Substitutions in a nanobody against a lactoylglutathione lyase family protein

The target is a lactoylglutathione lyase family protein from Pseudonocardiaceae.

Target sequence: MSETLNSSGFFELGSDDPQRTEEFYGSLFGWNFGPGHGRPYTFITLPNGRMLGALWDTTEEPGTGLPPNYIVNVIEVADVEDTVRRATEAGGTVVISPTRVEQGTHFAYLRDPAGLLFAVATPVAEQQG

Starting nanobody, numbered sequentially along the chain: QVKLEESGGGSVQTGGSLRLTCAASGRTDSIVAMGWFRQAPGKEREFVSGIFSGGNIIGYADSVKGRFTISRDNAKNTVDLQMNSLKPEDTAIYYCAAIVNYNPRGYRADWAYWGQGTQVTVSS

The two are predicted to dock like this:
């Protein structure tokens, strides 16, 4: 059972100029980005190995309803579809519908009733041995 | 699945050197990063060093900077930790670890795959 359920310890930056974004945060705070190299979704770490979040190249999927530049908390949930249903009933709106990636995270993007953007996702790490 | 196997541990005198190697097998194309953690008796596991699959170094623990060097061999899917100027305080079980992401868009990843560990002992 994950102690991080219903919590926010991972953010996602969206950028239409990821190289410039990496240079900015890297020079200012020493954040490291990788693996890069042909992947539109990279991870952000501190020099001590701590995972902070991810960076998404928003030019890779135009027309999703996400702005070209953003920051969102990624809230870890047990069930993305149930969370989206409950969020919608509570006055939220869906930006990206529940989407399942192979052997990975099930995710969605939402706005709260004030329009604040956020994401929900299941844990990426499955039970491994 | 990704499997990690450490080698190169052993005993050395203070001031000596060792080279640890971690070999990855299985779905290695999904590896985002590999690195080394260590755990001394009575202490919590701590990050030593890590490297992204693209070659960028994540970092080094302050206690090992200037003495340890991490490197990656892309062709062999191995990551090495060269440990120079070893001190008794470096005595620990050293674990290889990996961050894996199976898809181009996975929202959360962490150090989730671990080897069995290899003992490093540095004597006075």
């Amino acid at each position: 059972m994950s102690e991080t359920l219903n919590s926010s310890g991972f953010f996602e930056l969206g950028s239409d100029d990821p190289q410039r974004t990496e240079e900015f945060y890297g020079s200012l705070f020493g954040w490291n980005f990788g693996p890069g190299h042909g992947r539109p979704y990279t991870f952000i770490t501190l020099p001590n190995g701590r995972m902070l979040g991810a960076l998404w190249d928003t030019t890779e999927e135009p027309g999703t309803g996400l702005p070209p530049n953003y920051i969102v908390n990624v809230i870890e949930v047990a069930d993305v579809e149930d969370t989206v249903r409950r969020a919608t009933e509570a006055g939220g709106t869906v930006v990206i519908s529940p989407t399942r990636v192979e052997q990975g995270t099930h995710f969605a993007y939402l706005r709260d009733p004030a329009g604040l953007l956020f994401a929900v996702a299941t844990p990426v790490a499955e039970q491994q041995g | 699945q990704v499997k990690l196997e450490e080698s190169g541990g052993g005993s050395v005198q203070t001031g000596g050197s060792l080279r640890l190697t971690c070999a990855a097998s299985g779905r290695t194309d999904s590896i985002v990063a590999m690195g080394w953690f260590r755990q001394a008796p009575g202490k919590e596991r701590e990050f030593v060093s890590g490297i992204f699959s693209g070659g960028n170094i994540i970092g080094y623990a302050d206690s090992v900077k200037g003495r340890f060097t991490i490197s990656r061999d892309n062709a062999k899917n191995t990551v090495d930790l060269q440990m120079n100027s070893l001190k008794p305080e470096d005595t620990a079980i050293y674990y290889c670890a990996a961050i894996v992401n199976y898809n181009p868009r996975g929202y959360r990843a962490d150090w989730a795959y671990w080897g069995q560990g290899t003992q490093v002992t540095v004597s006075s």

Nothing here has been measured, and all structures and effects on binding are computed predictions.

The first mutant puts leucine in place of the binder's Gly59 in CDR2, with proline in place of Arg108 and leucine in place of Ala109 in CDR3. It is predicted to bind far worse than the starting design. Originally Gly59 just grazes target Pro47, Ala109 rests against target Phe43, and Arg108 lies on target Phe10 while forming a salt bridge with Glu76. The mutant has no reliable docked structure. Proline cannot supply that salt bridge, but the blame cannot be assigned to any one substitution.

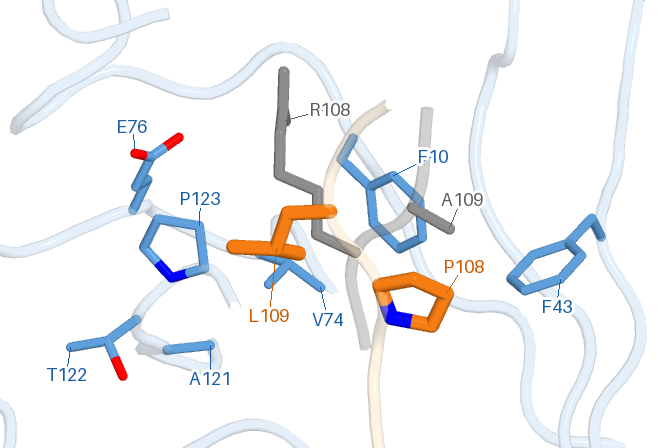
Proline at 108 and leucine at 109 near target Phe10, Phe43 and Glu76, with old side chains gray, new ones orange and target residues blue. Here and below, any dashes link polar atoms that lie close in one sampled model; the discussion ignores those that don't recur across predictions.

With lysine in place of Asn56 in CDR2, the modelled interface improves, and this becomes the baseline. The asparagine hydrogen-bonds to the backbone of target Phe33, whereas lysine lays its long side chain against target Asn32. Elsewhere, the backbone of binder Asp29 gains a hydrogen bond to target Arg39, while binder Phe52 leaves target Thr45 and binder Gly106 loses its bond to target Tyr41. These mixed changes offer no clear reason for the gain.

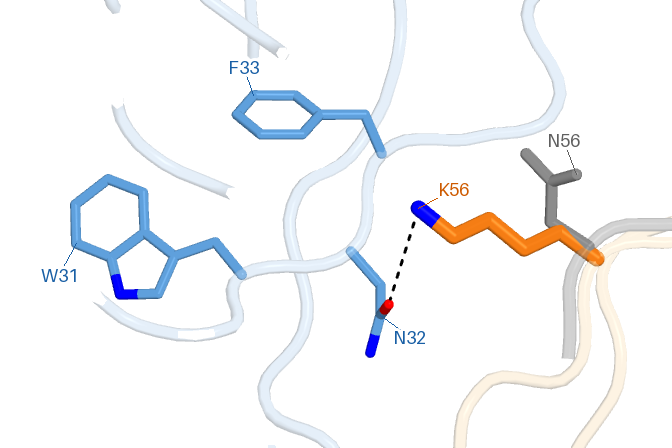
Lysine in place of Asn56, beside target Trp31, Asn32 and Phe33.

Asparagine in place of Phe52, also in CDR2, is predicted to be very damaging. The phenyl ring covers the target stretch from Asn32 to Pro35, and without it the model cannot place the binder with confidence. A small polar amide probably cannot replace that broad contact surface.

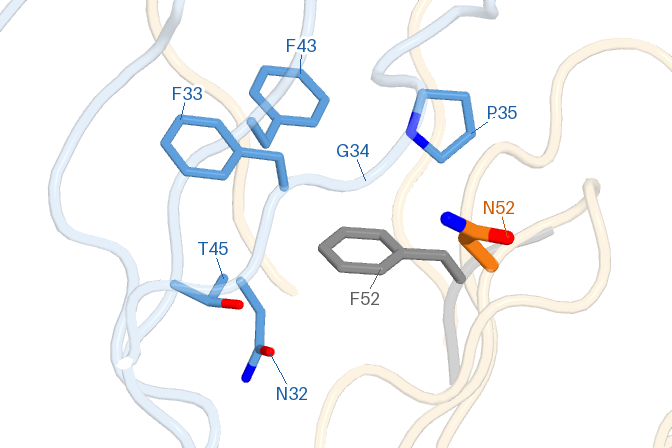
Asparagine in place of Phe52, with target Asn32 to Pro35, Phe43 and Thr45.

Threonine in place of Gly106 in CDR3 underperforms badly in silico. The glycine sits in light contact with target Glu12, Tyr41, Phe107 and Tyr109. Threonine makes a backbone hydrogen bond to Tyr41, but its binder neighbor Tyr107 loses its own, and a new bond from binder Gly54 to target His37 does not compensate. The turn may need glycine's small size or backbone freedom.

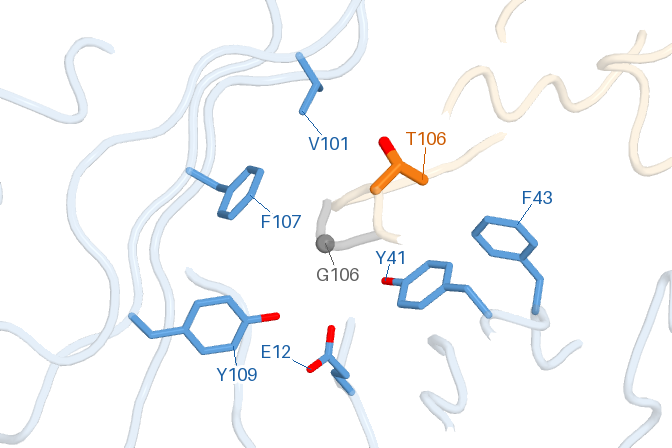
Threonine in place of Gly106, among target Glu12, Tyr41, Phe107 and Tyr109.

The next mutant has phenylalanine in place of the binder's Tyr107 in CDR3, and is predicted to bind much worse. The tyrosine touches target Thr105 and bonds through its backbone to target Tyr41, while the mutant yields no trustworthy complex. Only a hydroxyl is removed, so that group seems to matter, although these contacts do not show why.

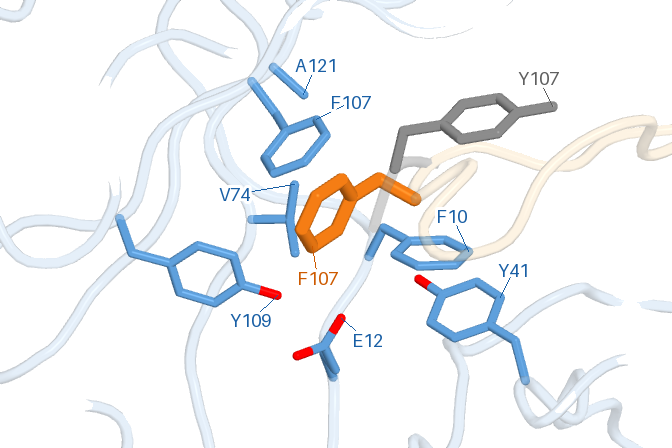
Phenylalanine in place of binder Tyr107, near target Glu12, Tyr41, Phe107 and Tyr109.

Tryptophan in place of Phe52 outperforms the baseline in silico and is carried forward alongside Lys56. The larger ring keeps target Phe33, Gly34 and Pro35, reaches Phe43 and Thr45, and hydrogen-bonds to Asn32. Binder Arg108 also gains a bond to the backbone of target Val74, though the Asp29 bond and the Lys56 contact disappear. Together with the asparagine result, this suggests that the patch favors a large aromatic, ideally one that can also donate a hydrogen bond.

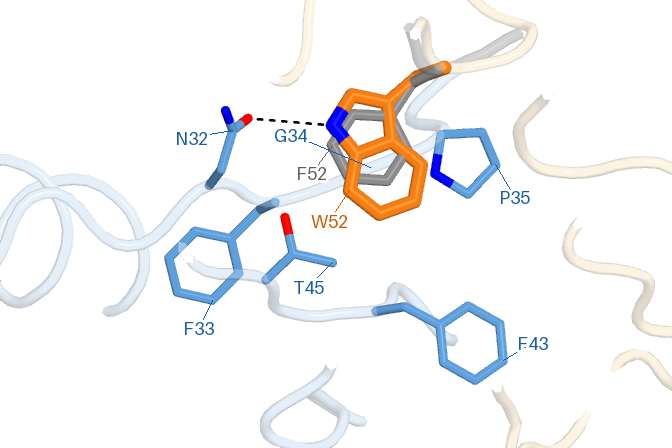
Tryptophan in place of Phe52, with target Asn32 to Pro35, Phe43 and Thr45.

When CDR3 has glycine in place of Asn103, the modelled interface deteriorates sharply. The asparagine leans on target Val101, but glycine finds no lasting partner. Nearby binder residues pick up contacts with target Val74, Phe107 and Val124, yet the hydrogen bonds from binder Tyr107 and Arg108 go, as does a salt bridge between binder Arg27 and target Glu102. In this background, the added flexibility may let the loop settle less favorably.

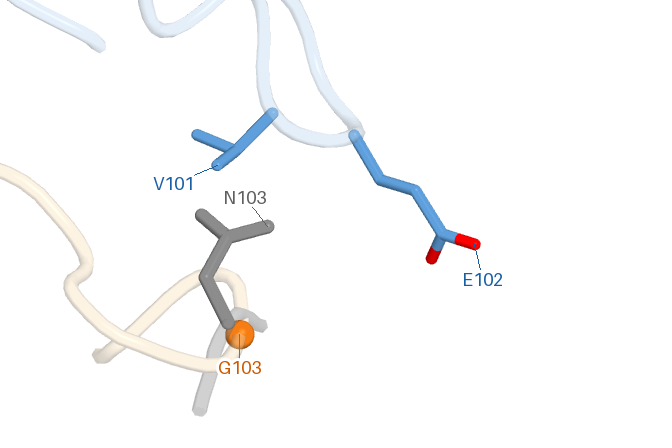
Glycine in place of Asn103, beside target Val101 and Glu102.

Another mutant combines threonine in place of Ser53 in CDR2 with phenylalanine in place of Tyr107 and aspartate in place of Tyr113 in CDR3. The combination is predicted to be highly damaging. Position 53 loses its faint contact with target Pro35 and His37, while position 113 still touches target Gln127. The new phenylalanine keeps the backbone bond to target Tyr41 and trades Thr105 for Tyr109, Ala119 and Ala121. Binder Trp114 and Gln116 let go of the target's C-terminal tail. The phenylalanine is a suspect because it does poorly alone, but the other substitutions may contribute.

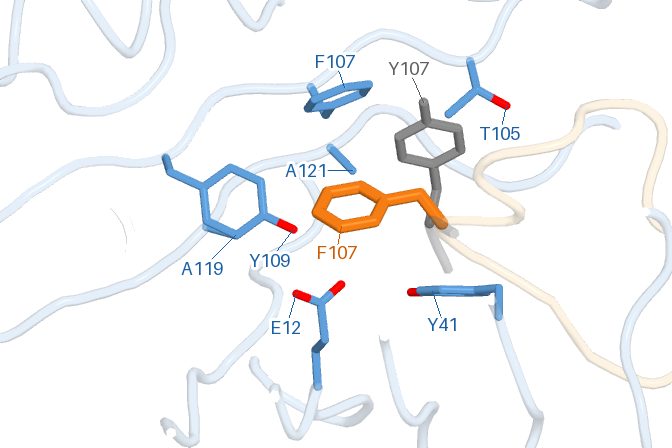
Phenylalanine in place of binder Tyr107, with target Tyr41, Thr105, Tyr109, Ala119 and Ala121.

Proline in place of Ala109 in CDR3 is predicted to bind worse than the baseline. Its ring extends alanine's contact with target Phe43 to Phe10 and Met51, a sensible match for these hydrophobic residues. However, binder Arg108 loses its hold on target Val74, and binder Trp114 leaves target Gln128. Proline's rigid backbone may cost its neighbors more than the ring gains.

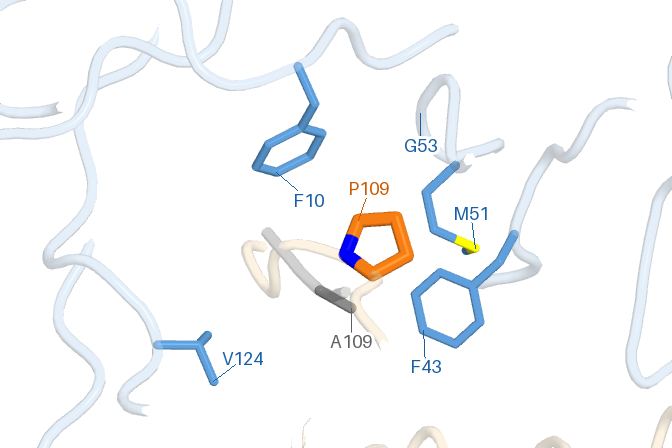
Proline in place of Ala109, facing target Phe10, Phe43 and Met51.

Leucine in place of Ile58 in CDR2 underperforms in silico. The backbone hydrogen bond to target Asn32 survives, and the losses are distant ones, between binder Trp114 and Gln116 and the target's tail. Isoleucine's branching may suit the local backbone better, but the contacts leave the result unexplained.

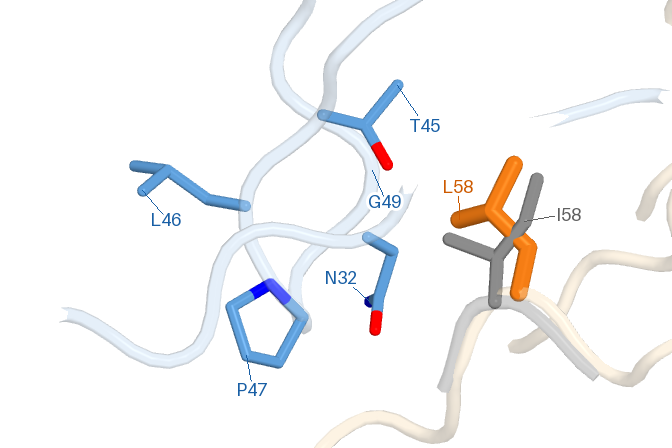
Leucine in place of Ile58, near target Asn32, Thr45 and Pro47.

The next mutant has valine in place of Ile99, glycine in place of Asn103 and proline in place of Ala109, all in CDR3. It is predicted to bind better and becomes the baseline, retaining Trp52 and Lys56. Position 99 shifts from target Met51 to Phe43, while proline covers target Phe10, Phe43, Met51 and Gly53. Glycine gives up target Val101 for a backbone-to-backbone hydrogen bond with Thr105. Binder Arg105 gains a bond to target Tyr70 and binder Ile58 meets target Thr45, although the Arg27 salt bridge and Arg108's bond to target Val74 are lost.

Since the glycine and proline are each unfavorable alone, the substitutions appear to depend on their context. Perhaps the smaller valine makes room for proline while glycine lets the loop adjust, but valine is never tested separately.

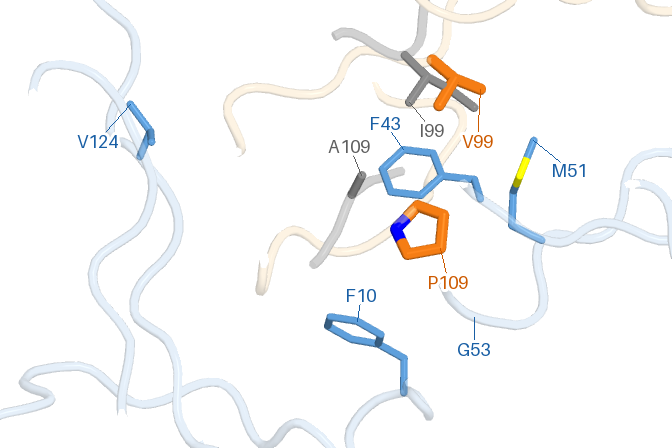
Proline at 109 and valine at 99, with target Phe10, Phe43, Met51 and Gly53.

With aspartate in place of Gly106, the modelled interface deteriorates greatly. Aspartate keeps the backbone bond to target Tyr41, touches target Val101 and bonds to the backbone of target Thr105. Meanwhile, binder Gly103 loses its bond to Thr105, binder Pro104 moves from target Val101 to Trp56, and binder Tyr102 leaves target Val124. As with threonine, a side chain here seems to disturb the surrounding loop despite adding contacts of its own.

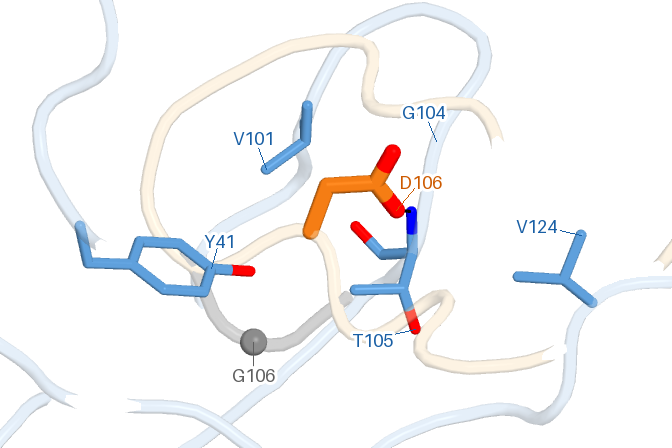
Aspartate in place of Gly106 near target Tyr41, Val101 and Thr105, with the old binder overlaid on the new pose.

Serine in place of Ile57 in CDR2 is predicted to bind far worse. The isoleucine's backbone hydrogen-bonds to target Asn32, and the mutant has no dependable binding pose. Serine could make the same bond, so the branched hydrophobic side chain may be what holds this segment in shape.

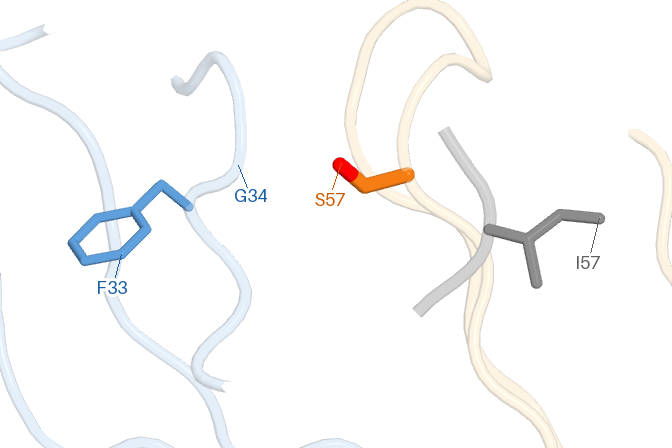
Serine in place of Ile57, beside target Phe33 and Gly34.

Phenylalanine in place of Tyr102 in CDR3 is predicted to be tolerated, performing about the same, so the baseline keeps tyrosine. Both rings rest against target Val124, and the mutant adds a backbone-to-backbone bond with target Thr105. This hydroxyl appears dispensable, unlike the one on binder Tyr107.

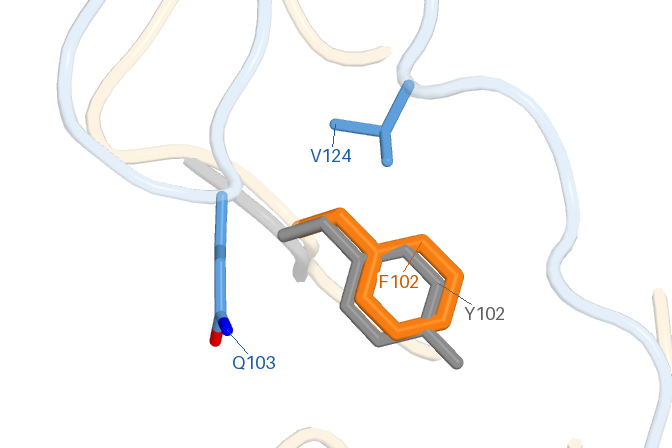
Phenylalanine in place of Tyr102, near target Gln103 and Val124.

Glutamine in place of Ile58 underperforms by a wide margin in silico. Isoleucine bonds through its backbone to target Asn32 and sits against Thr45, whereas glutamine only brushes those residues and Met51. The backbone bonds from binder Ile57 and Gly103 also vanish. Given that leucine does poorly too, this position probably needs isoleucine's shape as well as its hydrophobicity.

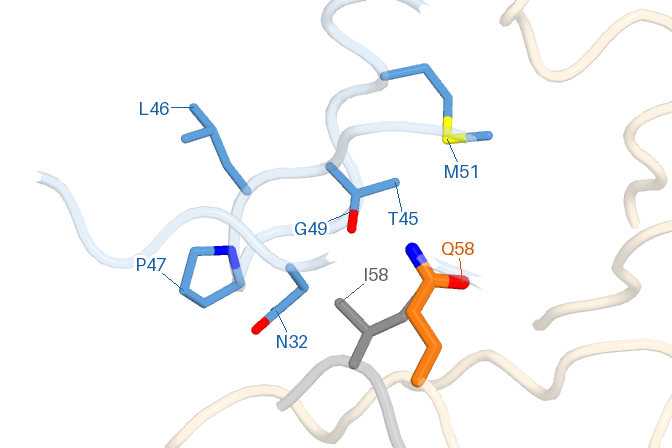
Glutamine in place of Ile58, near target Asn32, Thr45 and Met51.

The best design overall carries Trp52, Lys56, Val99, Gly103 and Pro109. It is predicted to bind far better than the starting nanobody, and its interface is modelled with confidence.

Final sequence: QVKLEESGGGSVQTGGSLRLTCAASGRTDSIVAMGWFRQAPGKEREFVSGIWSGGKIIGYADSVKGRFTISRDNAKNTVDLQMNSLKPEDTAIYYCAAVVNYGPRGYRPDWAYWGQGTQVTVSS

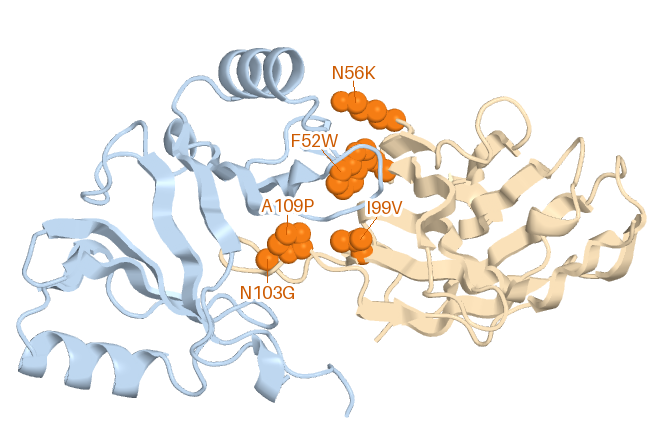
The final complex, with the target pale blue, the binder pale orange and side chains that differ from the start as orange spheres.

In CDR2, the predictions favor a large aromatic at 52, with tryptophan spanning target Asn32 to Pro35, Phe43 and Thr45. They favor isoleucines at 57 and 58, whose backbones bond to target Asn32, and lysine over asparagine at 56 for unclear reasons. Compact hydrophobic residues at binder positions 32, 99 and 109 gather around target Phe43, but Val99, Gly103 and Pro109 are supported only as a set.

In the rest of CDR3, the modelled interface relies on Arg105 pairing with target Glu12 and Glu61 amid aromatic residues, and on Arg108 pairing with target Glu76, though neither arginine is substituted alone. Binder Gly106 and Tyr107 bond through their backbones to target Tyr41, and either tyrosine or phenylalanine serves at 102. The predictions argue against small or polar replacements at 52, 57 and 58, adding a side chain at 106, removing the hydroxyl at 107, and introducing Gly103 or Pro109 on its own.